The target is an SCP2 domain-containing protein from Bacillaceae.

Target sequence: MLELLRVLVEEVNTRGHLASLLTNQLTVLLRSEEEEVILKIENGQLILNQNQEERVDVVISGKNPDLNKLVLGEIKLRTASKNNEIDLKSTMRASLLLESLFILAIPKQNQFIAG

Starting antibody Fv sequence: VH: QVQLQESGAELVRPGASVKLSCKASGYTFTRAYSNWVKQRPGQGLEWIGNIDLENGVTNYNQKFKDKATLTVDKSSNTAYIQLSSPTSEDSAVYYCTRTTLTLHYWGQGTTLTVSA VL: DIQLTQSPALMSASPGEKVTMTCSASSSIDNVYWYQQKPRSSPKPWIYLTERLESGVPARFSGSGSGTSYSLTISSMEAEDAATYYCQQQKDGLWTFGGGTKLELK

In silico complex, binder last:
């Protein structure tokens, strides 16, 4: 999960192709039993944040294989939630934003990443 | 599988400094702390302090700042607590943790007994 | 320093009863974390971020609250739920525990 999110952040911040999605602040917790990553939208940028912030706008939890598919854009956020592949706590607006972000951030031909 | 290996039970005389260890494996946190917790027999949980495992920066409960010293060895992924000048008040179970914002892994606890 | 007060300190419930225990903070905090502890065992993470159940925690458990007032609820008491429950906060990376609520089977 972490390495895929590092690639996602680099692609989005460097290319700027999703700048219209990054206009509002959002703090997202992605959590499995063994891994936790905080992804933030702040000042028009994505940040993998290690701060001990307790205010979290969105919680996405599940098993690492399912979270990896989500970050790669192989499954859609809300569909995965309906199918109980992941657990999602979010507003409608934030869930739509994140679904678009995960689908569009990494070009499909570049999804194979050596860890 | 996150695993915490704590030092074994300790029996010490008053004044004999003691150092407890907590080695961890099996987690892939981006950043983690070791939080330390004291529990006396039949009593509640007391936070002693924490240490940032990457840079060694510490925070202490004011009650314990002159009693406990937290350190870390990054190469062995081992956190330590040293208790200075132990008294019978220091007899307790000491828990180490590995923590992120929401993932809180606890050791089984190390029993320290300070006897006359 | 932020203090957490748990109420009641001791309570009993029969199988099937609804159980509610509280955790009050001396000043506003963002979230509470709950632990279950049984004798001779380490505390087990039970509820994180006020309301989210850890893996393996039965669905009869729930958490709620905001600001200075938080609670843990068991919708229908079972014998295995007898334990001591601690609330914890970690605002600014500084931890505080409540005094615990010991829940006994009646």
């Amino acid at each position: 999960m972490l390495e895929l999110l590092r690639v996602l952040v680099e692609e989005v911040n460097t290319r700027g192709h999703l700048a219209s999605l990054l206009t509002n602040q959002l703090t997202v917790l992605l959590r499995s039993e063994e891994e936790e990553v905080i992804l933030k939208i702040e000042n028009g940028q994505l940040i993998l944040n290690q701060n001990q912030e307790e205010r979290v706008d969105v919680v996405i939890s599940g098993k690492n294989p399912d979270l990896n598919k989500l970050v790669l854009g192989e499954i859609k956020l809300r569909t995965a939630s309906k199918n109980n592949e992941i657990d999602l706590k979010s507003t409608m607006r934030a869930s739509l934003l994140l679904e678009s972000l995960f689908i569009l951030a990494i070009p499909k031909q570049n999804q194979f990443i050596a860890g | 599988q996150v695993q915490l290996q704590e030092s074994g039970a300790e029996l010490v005389r008053p004044g004999a400094s003691v150092k407890l260890s907590c080695k961890a494996s099996g987690y892939t946190f981006t950043r983690a702390y070791s939080n330390w917790v004291k529990q006396r027999p039949g009593q509640g949980l007391e936070w002693i302090g924490n240490i940032d495992l990457e840079n060694g920066v510490t925070n202490y409960n004011q009650k314990f700042k002159d009693k406990a010293t937290l350190t870390v060895d990054k190469s062995s992924n081992t956190a330590y607590i040293q208790l200075s000048s132990p008294t019978s008040e220091d007899s307790a179970v000491y828990y180490c943790t590995r923590t992120t914002l929401t993932l809180h892994y606890w050791g089984q606890g190390t029993t320290l007994t300070v006897s006359a | 320093d932020i203090q957490l007060t748990q109420s009641p300190a001791l309570m009993s419930a029969s199988p099937g009863e609804k159980v509610t225990m509280t955790c009050s903070a001396s000043s506003s905090i963002d979230n509470v974390y709950w632990y279950q502890q049984k004798p001779r065992s380490s505390p087990k993470p039970w509820i994180y971020l006020t309301e989210r159940l850890e893996s393996g925690v039965p669905a009869r458990f729930s958490g709620s609250g905001s600001g200075t007032s938080y609670s843990l609820t068991i919708s229908s008491m079972e014998a295995e739920d007898a334990a001591t429950y601690y609330c914890q906060q970690q605002k600014d990376g500084l931890w505080t525990f409540g005094g615990g609520t010991k829940l006994e089977l009646k």

All structures and binding changes here come from a computational model that predicts and judges interfaces, and none is measured.

The first variant changes T to N at position H:100, in CDR-H3. (H: and L: mark the binder's heavy and light chains, each numbered sequentially; target residues have no prefix.) The threonine hydrogen-bonds to E36 and rests against it. In complex with the target, this variant is predicted to reduce affinity greatly, so the starting design stays. The model cannot place the variant with confidence, which leaves its contacts and the cause of the loss unknown.

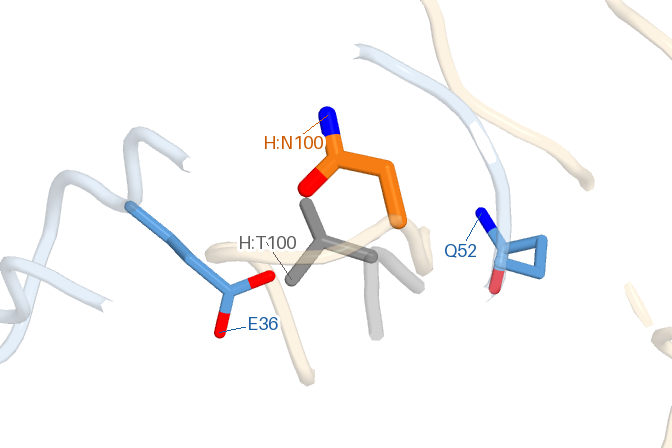
T to N at position H:100, laid onto the earlier pose near E36 and Q52, with the old side chain gray, the new one orange and target residues blue. Each close-up shows one of several predicted models, with close polar atoms joined by dashes; the discussion ignores those that don't recur across predictions.

Next is R to F at position L:52, in CDR-L2, where the arginine lies against V59 and forms a salt bridge with D87. The predicted effect on binding is favorable, and this becomes the best design so far. The phenylalanine contacts V56, V59 and K89. The pose shifts, bringing H:L101 against E36, Q50 and N51 and breaking the salt bridge between L:E51 and K89. The valines and the lysine's hydrocarbon stem probably offer a surface better suited to a nonpolar ring than to a charged group.

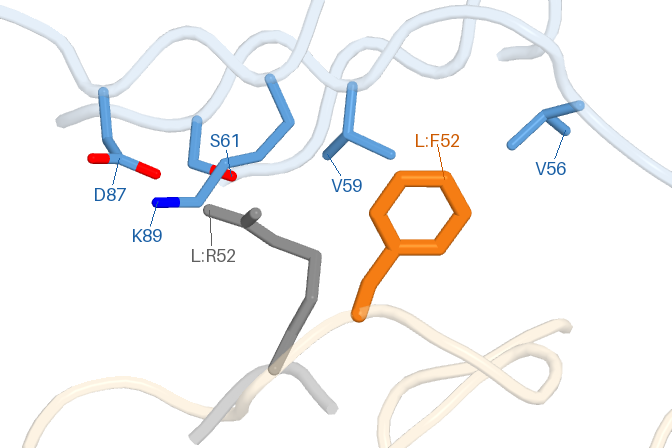
R to F at position L:52, with target V56, V59, D87 and K89.

Two CDR-H3 mutations come together: L to Y at position H:101 and L to I at position H:103. H:L101 touches E36, I38 and the stretch from Q50 to E53, while H:L103 touches R31 and E36 and bonds to E36 through its backbone. The pair is predicted to be unfavorable for binding and is dropped. In a shifted pose, the tyrosine reaches the E54 backbone and the isoleucine adds E35, but L:N31 and L:Y33 lose their hydrogen bonds to E53. That loss may be the cost, though neither mutation can be blamed alone.

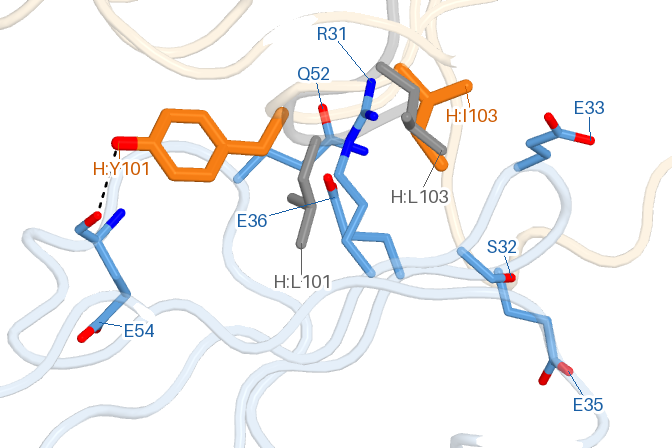
L to Y at position H:101 and L to I at position H:103, with target R31, E35, E36, Q52 and E54.

The binder is then changed by Q to F at position L:90, in CDR-L3, where the glutamine hydrogen-bonds to E53. What follows in the model is impaired binding, and the glutamine stays. The ring touches E53 but cannot donate a hydrogen bond, and L:N31 loses its own bond to that glutamate. The carboxylate is probably left short of polar partners.

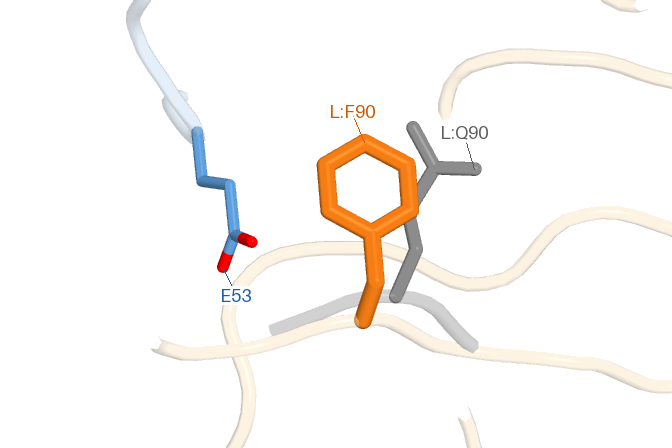
Q to F at position L:90, with target E53.

In CDR-L1, N to H at position L:31 replaces another residue that hydrogen-bonds to E53. This is computed to be an affinity-reducing change and is not kept. The histidine leans on E53 and bonds to the E54 backbone instead. The acidic L:D30 ends up near E53, and H:L101 loses some packing. Giving up a bond to the carboxylate while drawing a like charge toward it plausibly explains the result.

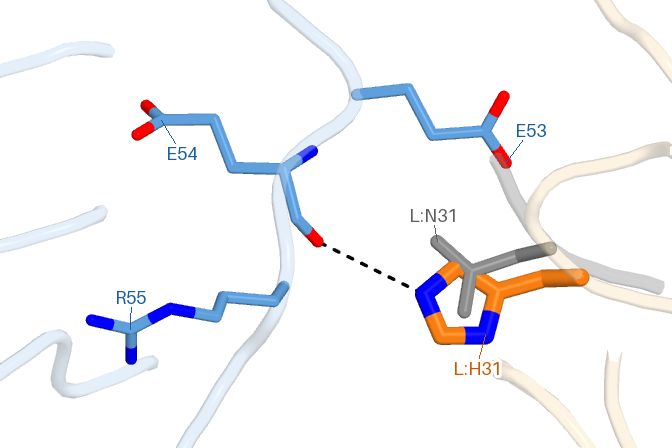
N to H at position L:31, with target E53, E54 and R55.

The next variant combines L to I at position H:101 with T to S at position H:102. The leucine spreads over E36, I38 and Q50 to E53, and the threonine bonds to R31 and E36 through both side chain and backbone. The computed verdict on binding is favorable, and both mutations join L:F52 in the best design so far. The isoleucine touches E53 and makes a backbone bond to E36, while the serine keeps the hydroxyl bonds to R31 and E36. H:F29 now meets E33 and E35, although H:L103 leaves E36. The loop may simply seat better, but the credit cannot be divided between the mutations.

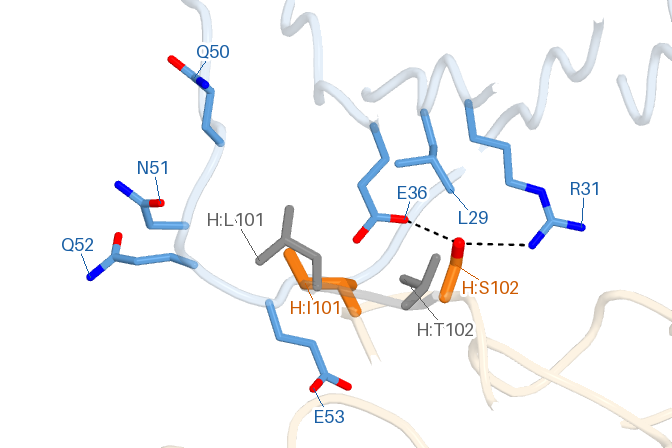
L to I at position H:101 and T to S at position H:102, with target R31, E36 and Q50 to E53.

With Q to R at position L:90, the residue replaced both hydrogen-bonds to E53 and lies against it. The mutation is predicted to be strongly unfavorable for binding and is discarded. Despite its opposite charge, the arginine only grazes E53, and H:F29 comes away from E33 and E35. It may be too long for this space: a complementary charge helps little unless the geometry lets it pair.

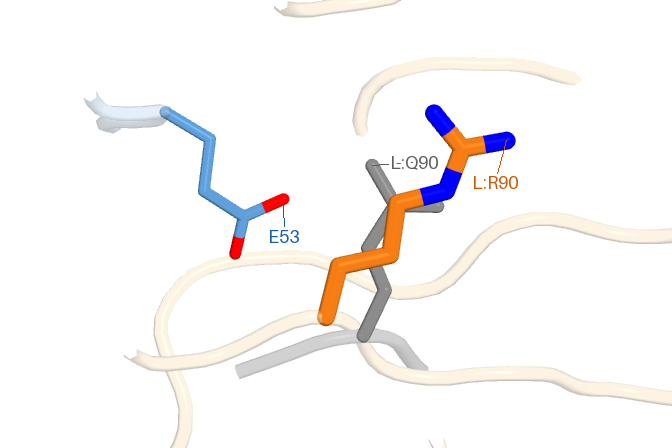
Q to R at position L:90, with target E53.

F to Y at position L:52 adds a hydroxyl to the ring that sits on V56, V59 and K89. The expected consequence is weaker binding, so phenylalanine remains. The tyrosine still contacts V59 and K89, but trades packing on V56 for hydrogen bonds to the backbone of V56 and D57. Those bonds perhaps fail to repay the cost of stripping water from the hydroxyl.

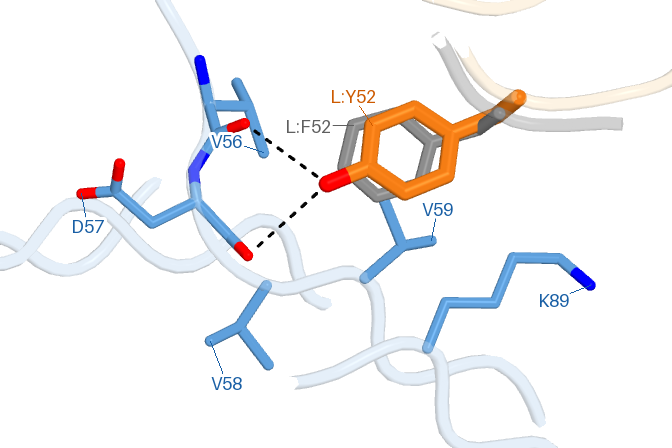
F to Y at position L:52, with target V56, D57, V59 and K89.

F to R at position H:29, in CDR-H1, is paired with F to W at position L:52. The heavy-chain ring touches E33, E34 and E35, and the light-chain ring touches V56, V59 and K89. The variant is modelled as roughly affinity-neutral, and neither mutation is adopted. The arginine forms a salt bridge with E35 and the tryptophan extends to D57, while hydrogen bonds from H:R31 to N51 and from L:Q90 to E53 disappear. Gains and losses may cancel, but the separate effects are unknown.

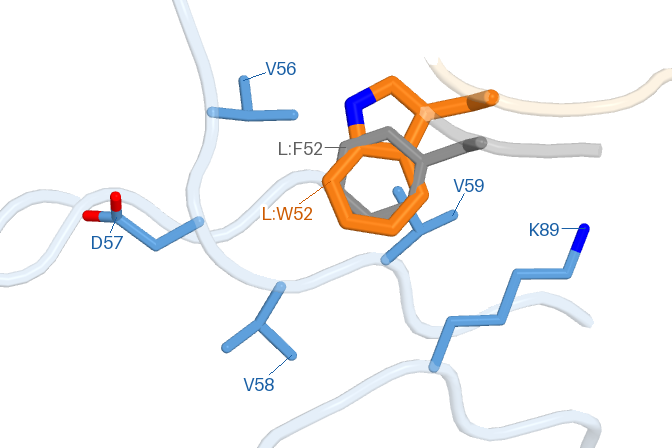
F to W at position L:52, with target V56, D57, V59 and K89.

Q to H at position L:90 again replaces the glutamine that bonds to and rests on E53. The prediction for binding is about neutral, and the best design so far is unchanged. Histidine preserves the hydrogen bond, though L:D30 comes close to the like charge of E53. Set beside phenylalanine and arginine, this suggests that the position needs a modestly sized donor that lines up with the carboxylate.

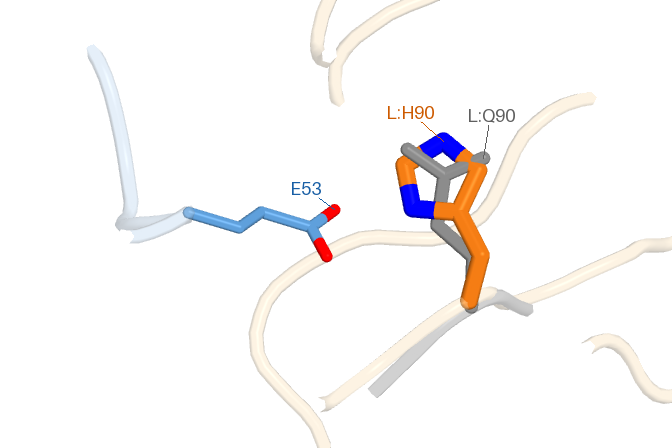
Q to H at position L:90, with target E53.

In the framework, Y to V at position L:48 removes a tyrosine that lies against the target's R31 and hydrogen-bonds to it. The mutation is computed to be unfavorable for binding and is set aside. Valine hardly reaches R31, and H:L103 also loses touch with it. A new salt bridge from L:E54 to R31 apparently cannot make up for the missing ring and hydroxyl, a reminder that framework residues can belong to the binding site.

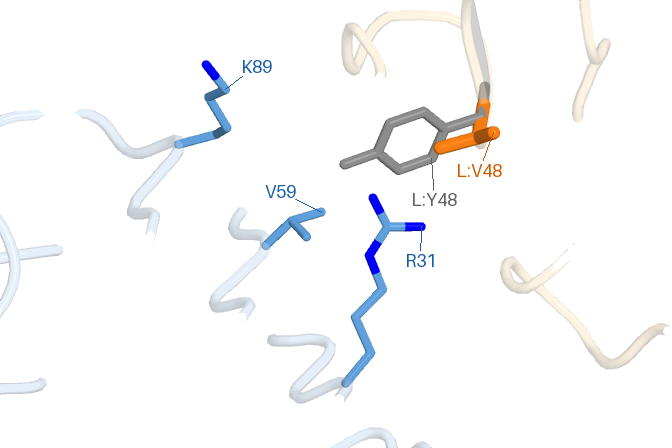
Y to V at position L:48, with target R31, V59 and K89.

The binder next receives N to R at position L:31, whose asparagine now bonds to E53 and the E54 backbone. Essentially no net effect on binding is predicted, so asparagine stays. The arginine keeps the backbone bond and exchanges the E53 bond for a salt bridge with E54, as the pose shifts and H:F29 leaves E33 to E35. The salt bridge may supply compensation that histidine lacked here.

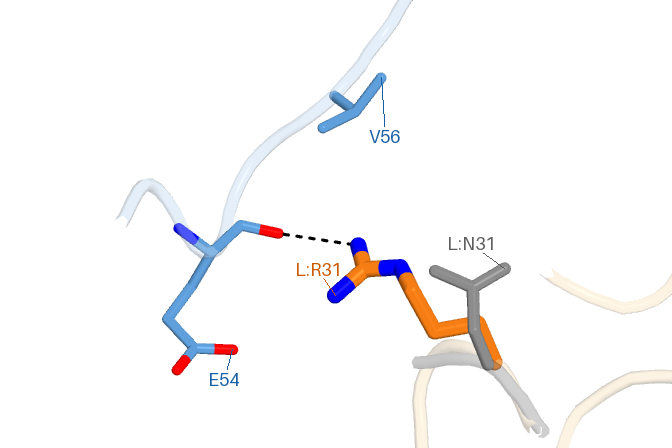
N to R at position L:31, with the old binder laid onto the new pose near target E54 and V56.

T to N at position L:50 alters a CDR-L2 residue that rests on R55. The model treats it as a nearly affinity-neutral change, and it is not carried forward. The asparagine only brushes R55, while L:N31 gains packing on E53. The threonine's contact seems either minor or easily offset.

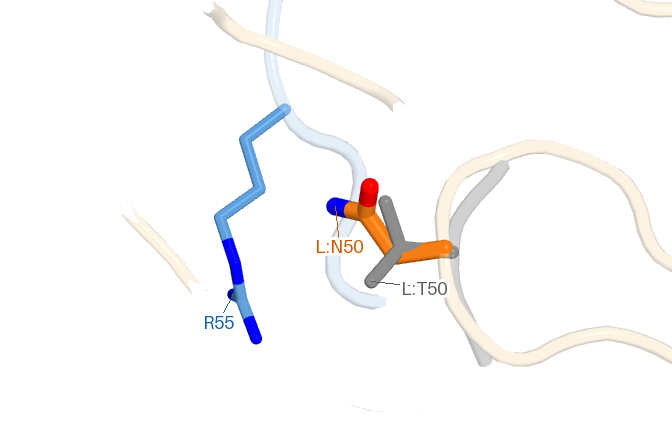
T to N at position L:50, with target R55.

F to W at position H:29 enlarges the ring lying along E33, E34 and E35. Its computed effect on binding is about neutral, and phenylalanine is retained. The tryptophan spans S32 to E36 and hydrogen-bonds to the E33 backbone. The wider contact does not explain the flat outcome, though covering such a polar, acidic stretch may simply earn little.

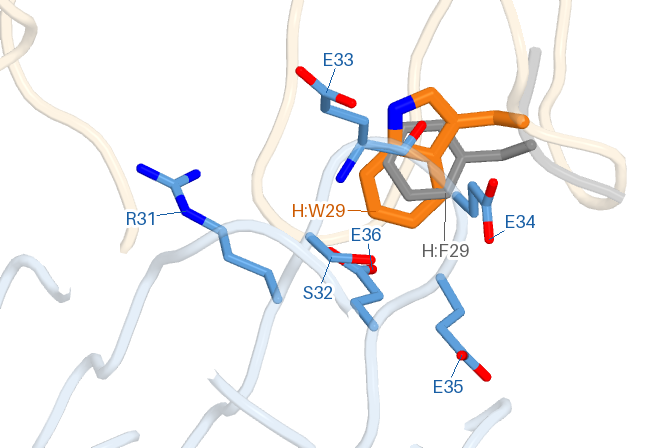
F to W at position H:29, with target residues R31 to E36.

Back in CDR-H3, L to Y at position H:103 replaces a leucine that now touches only R31. The mutation is predicted to be favorable for binding and enters the best design so far. The tyrosine contacts both R31 and S32. Elsewhere, H:T30 gains a hydrogen bond to the E34 backbone and H:R31 loses its bond to N51. An aromatic ring is a good partner for arginine's flat, charged group, which may account for the gain along with the reach to S32.

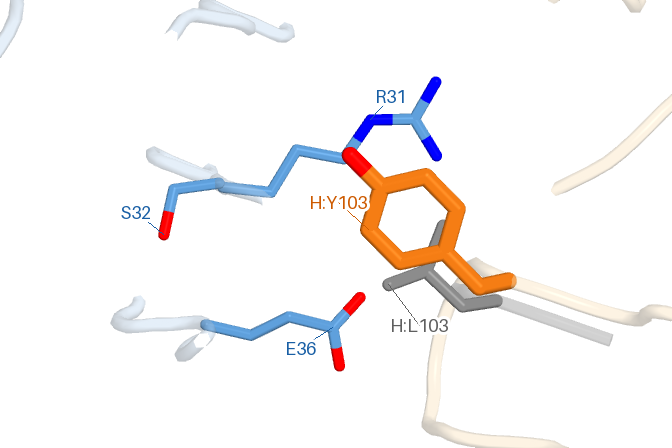
L to Y at position H:103, with target R31, S32 and E36.

S to H at position H:102 is combined with Y to L at position H:103. The serine hydrogen-bonds to R31 and E36, and the tyrosine covers R31 and S32. The predicted result is a large impairment of binding, and both mutations are rejected. Histidine keeps the E36 bonds and reaches I38, Q52 and E53, but loses R31, while leucine gives up S32. H:T30 also loses its bonds to E34. Undoing the tyrosine probably costs something, and the missing bond to R31 may add to it.

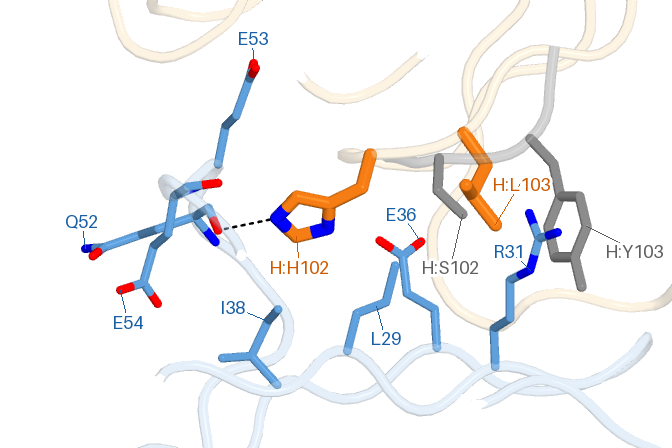
S to H at position H:102 and Y to L at position H:103, with target R31, E36, I38, Q52 and E53.

S to A at position H:102 removes just the hydroxyl that bonds to R31 and E36. This variant is predicted to reduce affinity sharply, so serine stays. Alanine retains only the backbone bond to E36, and L:Y48 slips off V59. With so little else changed, the hydroxyl's hydrogen bonds are very likely what matters here.

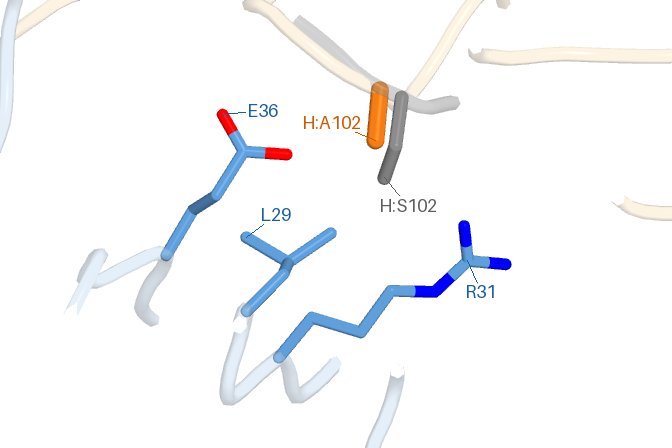
S to A at position H:102, with target L29, R31 and E36.

The best design overall carries R to F at position L:52, L to I at position H:101, T to S at position H:102 and L to Y at position H:103. It is predicted to bind far better than the start, and its interface is modelled with confidence.

Final sequence: VH: QVQLQESGAELVRPGASVKLSCKASGYTFTRAYSNWVKQRPGQGLEWIGNIDLENGVTNYNQKFKDKATLTVDKSSNTAYIQLSSPTSEDSAVYYCTRTTISYHYWGQGTTLTVSA VL: DIQLTQSPALMSASPGEKVTMTCSASSSIDNVYWYQQKPRSSPKPWIYLTEFLESGVPARFSGSGSGTSYSLTISSMEAEDAATYYCQQQKDGLWTFGGGTKLELK

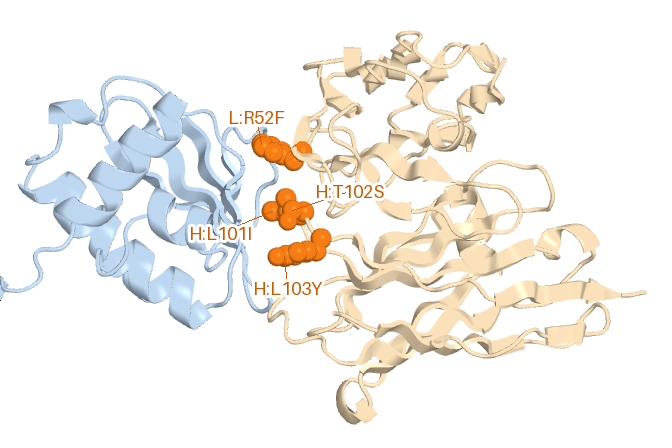
The final complex, with the target pale blue, the binder pale orange and side chains that differ from the start as orange spheres.

The predictions favor a binder that holds the target's R31 and E36 with small hydroxyl side chains: threonine at H:100 and serine at H:102, alongside isoleucine at H:101. Tyrosines at H:103 and L:48 complete the setting around R31. The target's E53 is best served by well-placed hydrogen-bond donors, namely L:N31, L:Y33 and glutamine or histidine at L:90. The patch formed by V56, V59 and K89 favors a nonpolar aromatic ring at L:52, with phenylalanine the best supported.

The predictions argue against removing the hydroxyl at H:102, placing asparagine at H:100 or shrinking L:48 to valine. They also disfavor tyrosine at L:52, histidine at L:31, and phenylalanine or arginine at L:90. Variants that add bulk at H:29 or a new arginine facing the acidic loops bring no predicted gain, so on this target the fit of each side chain appears to matter more than extra contact or opposite charge alone.